Interviewer: The target is the DUF551 domain-containing protein: MSEYQNGYRPMSEAPRDGTQIQVARYNGCGWEYDVVWWTVHSKYPWSSEGNAYVDDRFDAWRHLQPPYEVSE

The starting nanobody, numbered sequentially along its chain, is: QVQLQESGGGLVQPGGSLRLSCSASGSISNNYIVGWYRQALGKQRELVANIYPDGETDYIDSVKGRFTISRDNAKNMVYLQMNSLKPEDTAVYFCNAVRVDGDILRLDAQYWGQGTQVTVSS

The predicted pose of the binder on its target:
């Protein structure tokens, strides 16, 4: 079993409270990424701006991180 | 492109029944999730029920046992049978269809009807 890298964690640990997260899926040729959040839909609970996905589509998740902190 | 038209709304007393219909201008049986949403005055639109391409259905808890979603694929029609209506069910009801490609819903291929008013008043 490969170890997770770059802040990614198994999808079983993903927040299902509507927090936006970065997700990744291996498609056989490379990694596909999206930003998703959990919704109340029973079959396609992972929503994004353009799509929604079944619960088990993604392999890993991580927290969104800004590229730098913005001073107030 | 899919065009949706709702009908069957009206005024009904508490405990009464209505049947909403949603007609579609194209085939929605194989590749679309069809759903009913409702929006009460001053509130956000909320899901009520879905019917999936495989015939499975979902309902929000407040309508389970009272509402039934069904479809007639030959007529490109989806229905919402609403029984035991309560004042809290008062809303504009919208039919919705969204394209499904396997594990993916294509939200840019999502269509709404114009809505039909349901009023439950004593």
């Amino acid at each position: 079993m490969s170890e997770y890298q770059n802040g990614y964690r198994p999808m079983s640990e993903a927040p299902r409270d509507g927090t936006q997260i970065q997700v990744a899926r291996y498609n056989g040729c490379g990694w596909e990424y999206d930003v998703v959040w959990w919704t109340v839909h029973s079959k396609y609970p992972w929503s994004s701006e353009g799509n929604a996905y079944v619960d088990d589509r993604f392999d890993a998740w991580r927290h969104l991180q800004p590229p730098y902190e913005v001073s107030e | 492109q899919v065009q949706l038209q709702e009908s069957g709304g009206g005024l009904v007393q508490p405990g009464g029944s209505l049947r909403l219909s949603c007609s579609a201008s194209g085939s929605i049986s194989n590749n679309y999730i069809v759903g009913w949403y409702r929006q009460a005055l001053g509130k956000q639109r909320e899901l009520v029920a879905n019917i999936y391409p495989d015939g499975e259905t979902d309902y929000i808890d407040s309508v389970k046992g009272r509402f039934t979603i069904s479809r007639d694929n030959a007529k490109n029609m989806v229905y919402l049978q609403m029984n035991s209506l309560k004042p809290e069910d008062t809303a504009v009801y919208f039919c919705n269809a969204v394209r499904v490609d396997g594990d993916i819903l294509r939200l840019d291929a999502q269509y709404w009807g114009q809505g039909t008013q349901v009023t439950v008043s004593s």

Designer: All structures and binding effects here are computed rather than measured, and may be mistaken.

Interviewer: The first step is D103→F in the nanobody's CDR3. What does the aspartate touch?

Designer: It rests against target V54, shares a backbone hydrogen bond with it, and forms a salt bridge with target R57. Phenylalanine brings a large predicted loss, with no reliable binding pose. A bulky, uncharged ring probably suits this spot beside an arginine poorly. D103 stays.

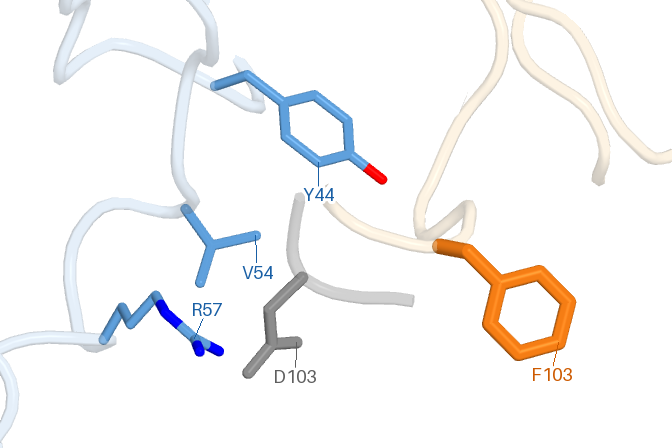
D103→F is overlaid on the earlier pose near target V54 and R57, with the old side chain gray, the new one orange and target residues blue. Throughout, dashed lines are the polar contacts of just the one model drawn; only those that persist from model to model count as bonds in the text.

Interviewer: What about Y52→F, in CDR2?

Designer: Y52 lies against target K43. Removing its hydroxyl is predicted to be harmless. Phenylalanine keeps that contact, suggesting that the ring is enough here, but with no gain the tyrosine stays.

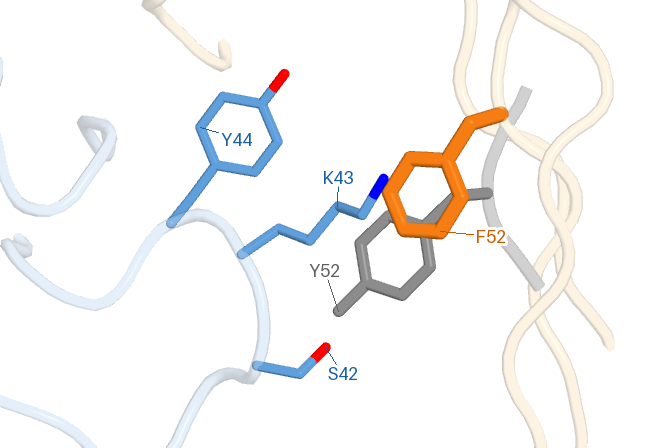
Y52→F is shown with target S42, K43 and Y44.

Interviewer: And L107→Y, in CDR3?

Designer: L107 touches target G50 and N51, with a backbone hydrogen bond to G50. The modelled interface improves. Tyrosine preserves those contacts and adds a hydrogen bond to target S47, so its ring and longer reach may both help. This becomes the best design so far.

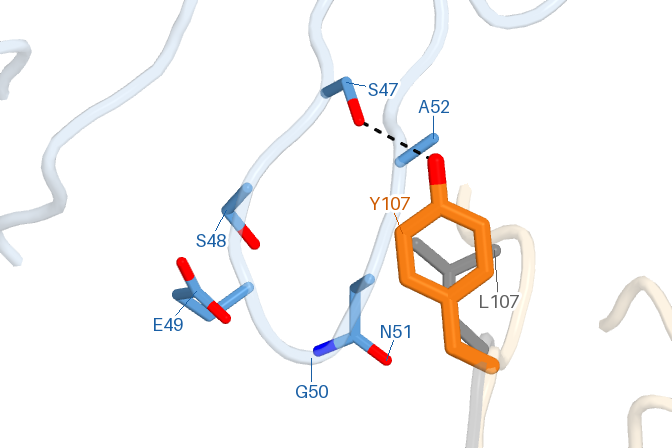
L107→Y is shown with target S47, G50 and N51.

Interviewer: Next come V100→R and D103→N, both in CDR3.

Designer: V100 leans on target Y44, while D103 engages target V54 and R57. The pair is predicted to diminish binding and is dropped. Arginine only grazes Y44, and neutral asparagine keeps V54 but cannot form the salt bridge. Either loss could matter, and new contacts from binder D58 to target V40, H41 and S42 apparently don't compensate.

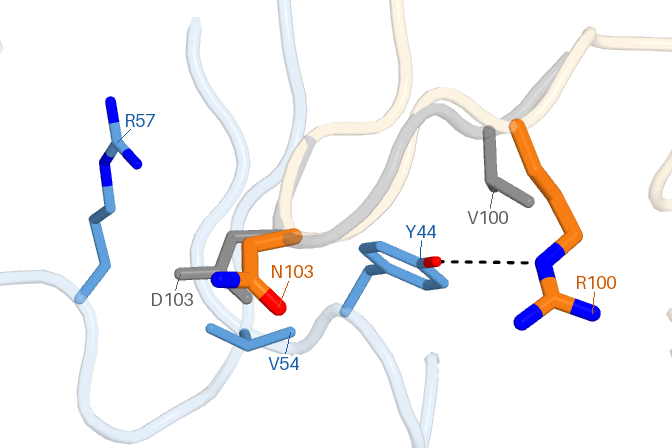
D103→N and V100→R are shown with target Y44, V54 and R57.

Interviewer: Suppose I33→L in CDR1 joins Y52→F and D58→E in CDR2?

Designer: I33 contacts target Y44, Y52 touches target K43 and now hydrogen-bonds to its backbone, and D58 brushes target S42. Predicted binding is essentially unchanged, so none is kept. F52 covers K43 and Y44, and E58 hydrogen-bonds to S42. However, L33 has no stable contact, and binder Y107 loses its bond to target S47. Gains and losses may cancel.

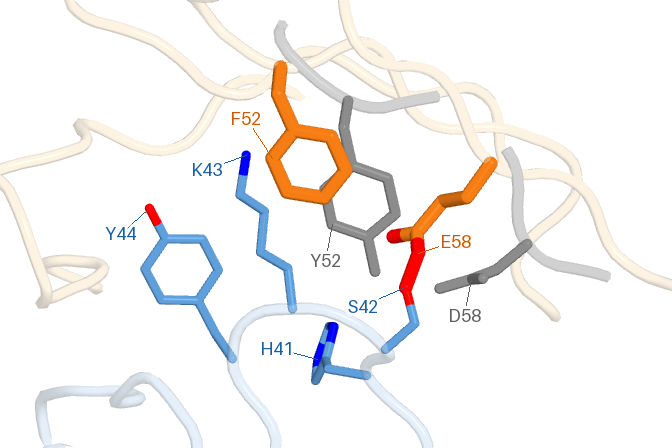
Y52→F and D58→E are shown with target S42, K43 and Y44.

Interviewer: How about I104→M, in CDR3?

Designer: I104 nestles against target N51, Y53 and R57. Methionine is predicted to be very harmful. It retains only Y53, and the neighbouring D103 loses its salt bridge. Isoleucine's compact, branched shape probably fits this patch better than a flexible chain does, so it stays.

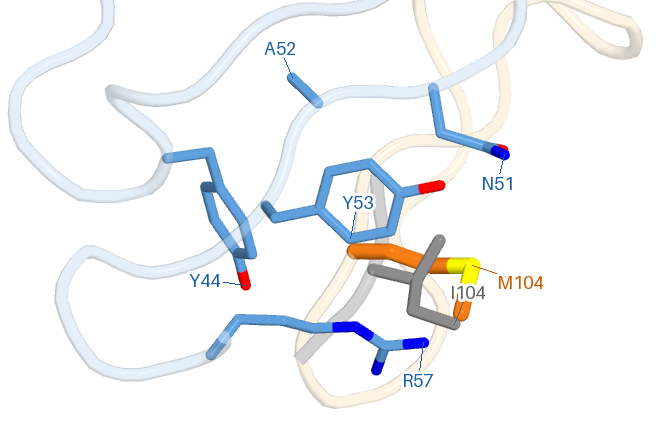
I104→M is shown with target N51, Y53 and R57.

Interviewer: What happens with Y107→R?

Designer: The tyrosine hydrogen-bonds to target S47 and G50 and lies over G50 and N51. The modelled interface deteriorates sharply, leaving no dependable pose. A flexible, charged side chain may be a poor replacement for a ring lying against this loop. Tyrosine is retained.

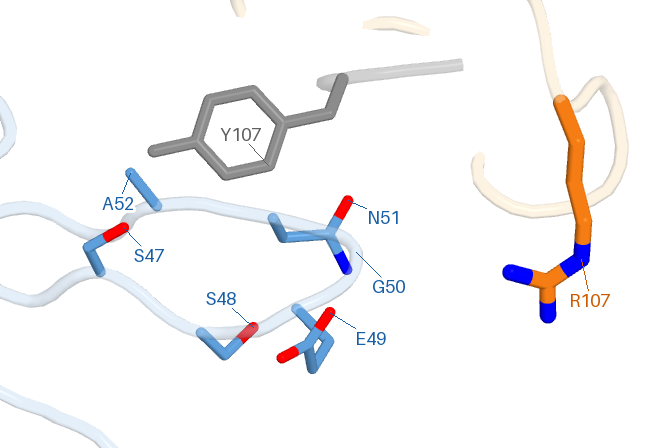
Y107→R is overlaid on the earlier pose near target S47, G50 and N51.

Interviewer: And its neighbours, with R106→P and D108→K?

Designer: R106 only skims target G50 and N51, and D108 skims G50. Together the substitutions give a large predicted loss and no trustworthy pose, so both are discarded. Proline could distort the backbone between binder L105 and Y107, which both hydrogen-bond to the target, while lysine reverses a charge. Their effects can't be separated.

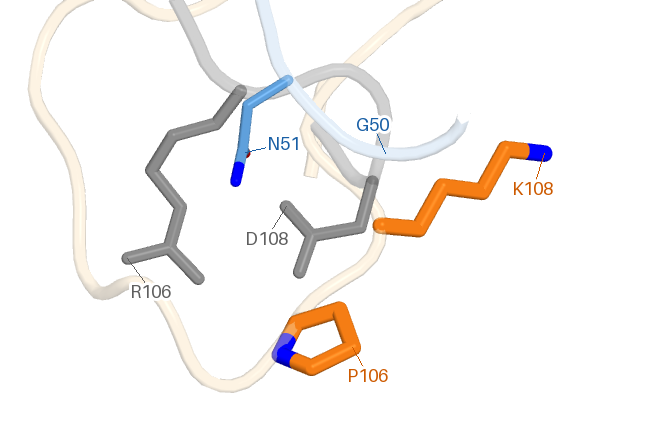
R106→P and D108→K are overlaid on the earlier pose near target G50 and N51.

Interviewer: The next step combines I33→V and Y107→M.

Designer: I33 sits against target Y44, and Y107 spans target S47, G50 and N51. This is predicted to be harmful and isn't carried forward. Methionine keeps G50 and N51 but lacks the ring and the S47 bond. The smaller valine hardly reaches Y44, and binder V100 loses that contact as Y52 gains it. Either site could be responsible.

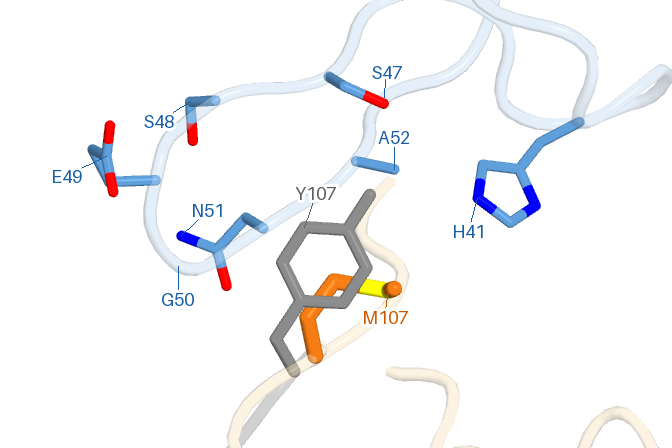
Y107→M is shown with target S47, G50 and N51.

Interviewer: What of I33→Y, Y52→Q and, in CDR3, G102→M?

Designer: I33 touches target Y44, G102 hydrogen-bonds to it through the backbone, and Y52 holds target K43. The trio is predicted to diminish binding greatly and is rejected. Y33 meets target H41 instead, Q52 touches K43 without the hydrogen bond, and M102 loses its bond to Y44. The salt bridges from binder E56 and D103 vanish too. The added bulk may disturb the fit, though no single culprit is isolated.

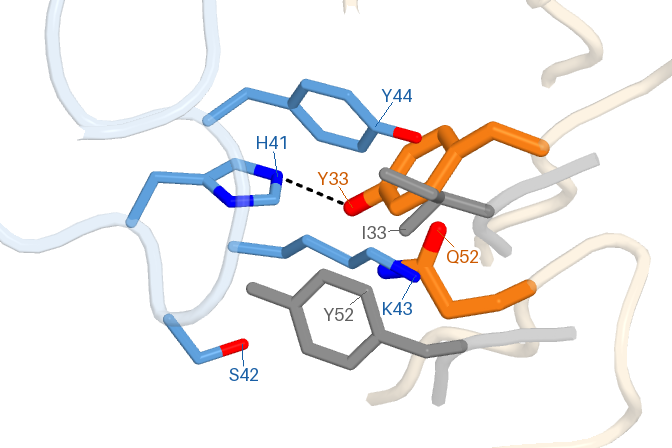
Y52→Q and I33→Y are shown with target H41, K43 and Y44.

Interviewer: Then there are E56→D and Y59→D, in CDR2.

Designer: E56 lies against target K43 and forms a salt bridge with it, while Y59 has no lasting contact. The pair is predicted to boost binding, giving a new best design so far. D56 keeps the bridge, and D59 still makes no stable contact. Binder I33, L47 and D58 gain contacts with target H41, V40 and S42 respectively, although D103 loses its bridge. The binder may settle closer to this loop, but neither substitution can take sole credit.

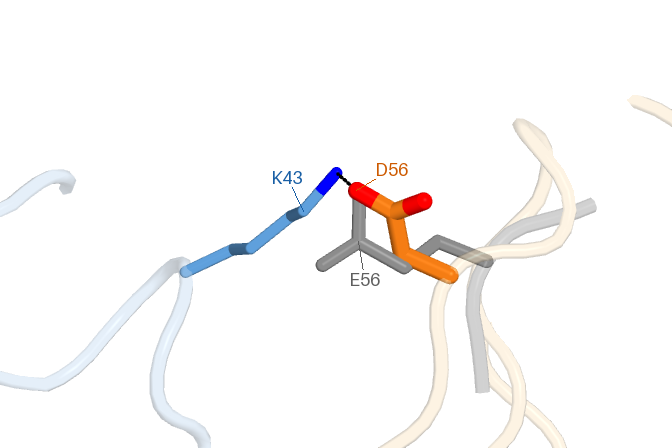
E56→D is shown with target K43.

Interviewer: How does D54→P in CDR2 fare alongside I104→L?

Designer: D54 forms another salt bridge with target K43, and I104 now touches target N51 and Y53. The result is a large predicted loss, so neither is kept. Proline gives up the bridge, leucine holds only Y53, and binder Y52 and D58 lose hydrogen bonds to the target backbone. Both the missing charge and the altered branching are plausible causes.

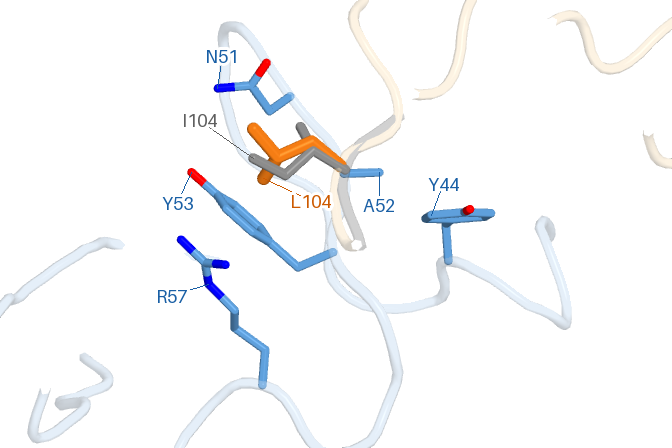
I104→L is shown with target N51 and Y53.

Interviewer: Consider V98→M, I104→M and Y107→H, all in CDR3.

Designer: V98 grazes target H41, I104 touches target N51 and Y53, and Y107 engages target S47, G50 and N51. The modelled interface deteriorates badly, and the set is dropped. The binder shifts: M98 meets target N51 and A52, M104 moves toward target E32, Y33, D34 and F58, and H107 loses steady contact. Binder G102 and D103 lose their backbone hydrogen bonds. The new contacts apparently can't replace the original arrangement.

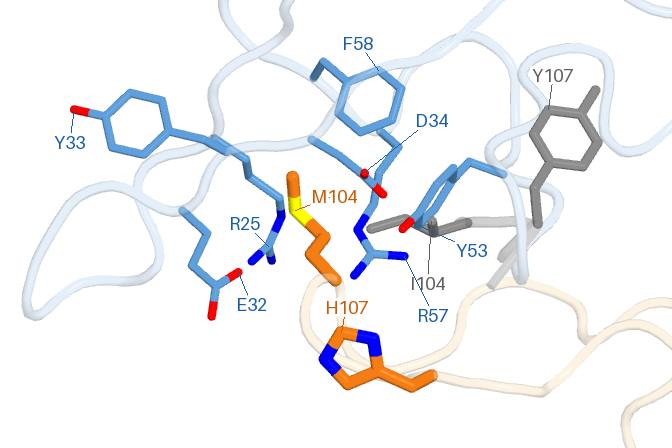
I104→M and Y107→H are shown with the old binder laid onto the new pose, near target E32, Y33, D34, Y53 and F58.

Interviewer: What about Y52→I with D103→E?

Designer: Y52 rests on target K43 and hydrogen-bonds to the backbone of S42 and K43, while D103 holds target V54. This pairing is predicted to be very harmful and is set aside. Isoleucine touches K43 but loses both bonds. Glutamate keeps V54 and forms a salt bridge with target R57, yet also approaches the target's own D56. That repulsion, or the loss of the ring at 52, may outweigh the bridge.

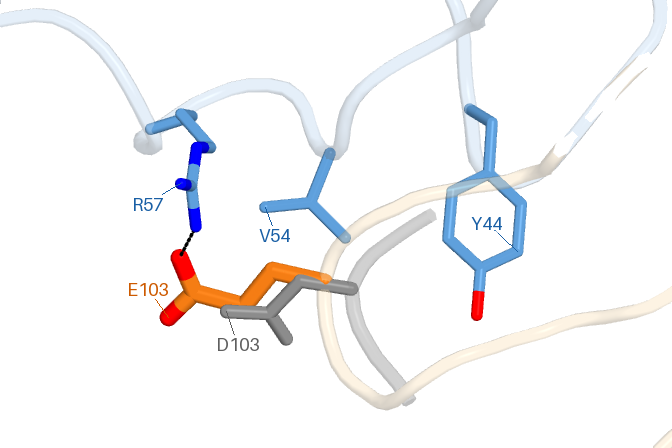
D103→E is shown with target V54 and R57.

Interviewer: And I33→F, D56→Y and, in CDR3, L105→V?

Designer: I33 touches target H41 and Y44, and D56 pairs with target K43. L105 contacts target H41, Y44 and A52, with a backbone hydrogen bond to A52. Predicted binding falls steeply, so all three are discarded. F33 finds no stable partner, Y56 loses the salt bridge, and the shorter V105 no longer reaches H41. Binder Y52 also loses its hydrogen bonds. The damage is probably shared around this target loop.

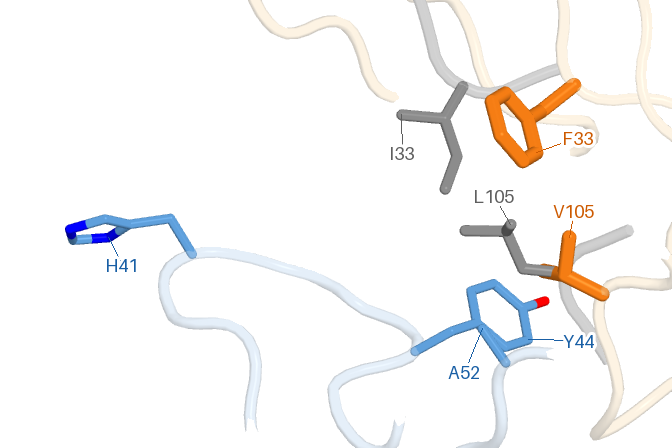
L105→V and I33→F are shown with target H41, Y44 and A52.

Interviewer: Now take D103→E with Y107→D.

Designer: D103 holds target V54, and Y107 engages target S47, G50 and N51. A large predicted loss follows, with no credible pose, and neither is adopted. Aspartate at 107 removes the ring and could put a negative charge near target E49, but the glutamate may contribute too.

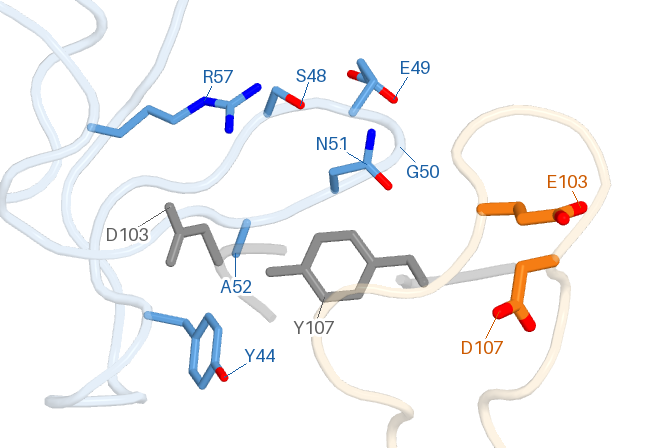
Y107→D and D103→E are overlaid on the earlier pose near target E49, G50, N51 and R57.

Interviewer: What does Y107→F do by itself?

Designer: The tyrosine covers target G50 and N51 and hydrogen-bonds to G50 and S47. The substitution is predicted to diminish binding severely, and no convincing pose emerges. Only the hydroxyl is removed, so the S47 bond may matter in this particular design, though that hardly explains so large an effect. Y107 stays.

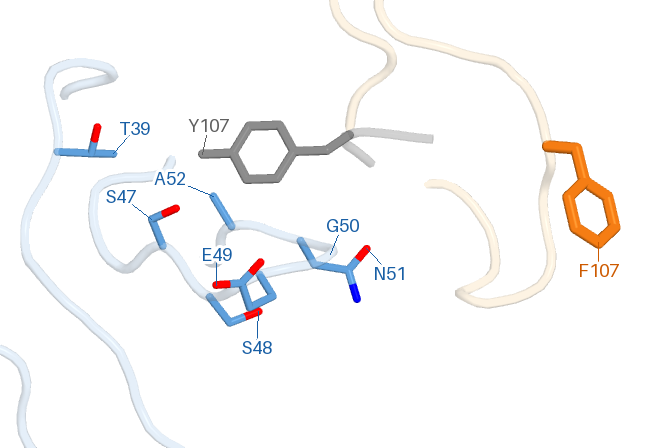
Y107→F is overlaid on the earlier pose near target S47, G50 and N51.

Interviewer: And Y107→F together with I33→V and D58→T?

Designer: Y107 has those same contacts, I33 touches target H41 and Y44, and D58 hydrogen-bonds to target S42. This is a predicted gain, and all three are kept. F107 retains G50 and N51 and adds target A52, while V33 merely brushes Y44. T58 lies against H41 and hydrogen-bonds to its backbone. Binder D59 and framework I60 also engage H41, and D103 regains its bridge to target R57.

Since F107 fares so poorly alone, its effect depends on one or both companions. The new grip on H41 may make the S47 bond dispensable.

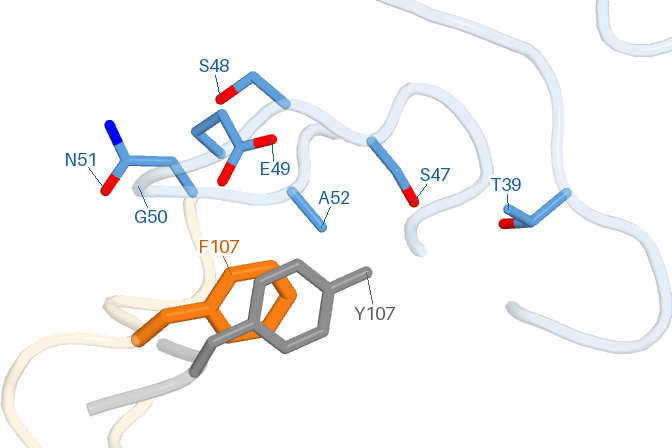
Y107→F is shown with target S47, G50, N51 and A52.

Interviewer: Which design is best overall?

Designer: That last one, which carries I33→V, E56→D, D58→T, Y59→D and L107→F. It has a confidently modelled interface and a large predicted gain over the start.

Its sequence is: QVQLQESGGGLVQPGGSLRLSCSASGSISNNYVVGWYRQALGKQRELVANIYPDGDTTDIDSVKGRFTISRDNAKNMVYLQMNSLKPEDTAVYFCNAVRVDGDILRFDAQYWGQGTQVTVSS

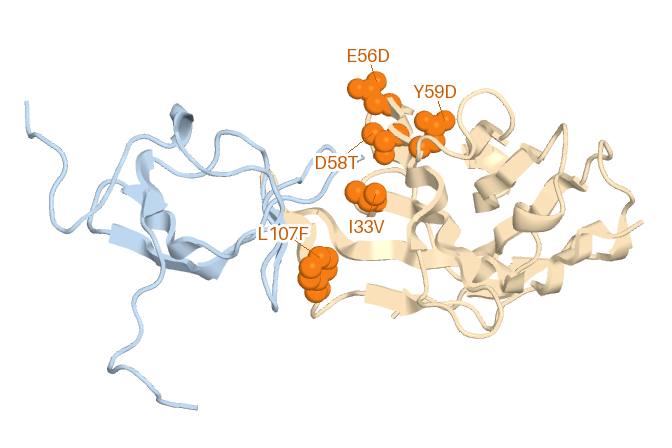
The final complex has the target in pale blue and the binder in pale orange, with side chains that differ from the start as orange spheres.

Interviewer: So what does this target want from a binder?

Designer: The predictions favor a CDR3 that runs along target G50 to V54, with backbone hydrogen bonds from binder positions 103, 105 and 107. They favor aspartate at 103 near target R57, isoleucine at 104 against target N51 and Y53, and leucine at 105 against target Y44 and A52. Glycine at 102 adds a backbone bond to Y44. Position 107 does best with tyrosine or phenylalanine, the latter only alongside V33 and T58.

In CDR2, they favor an aromatic ring at 52 and acidic side chains at 54 and 56 around target K43, with T58, D59 and framework I60 gathered at target H41.

They disfavor phenylalanine at 103, methionine at 104 and arginine at 107. Proline at 54 or 106, large rings at 33 and aspartate at 107 also look risky, though they appear only in combinations.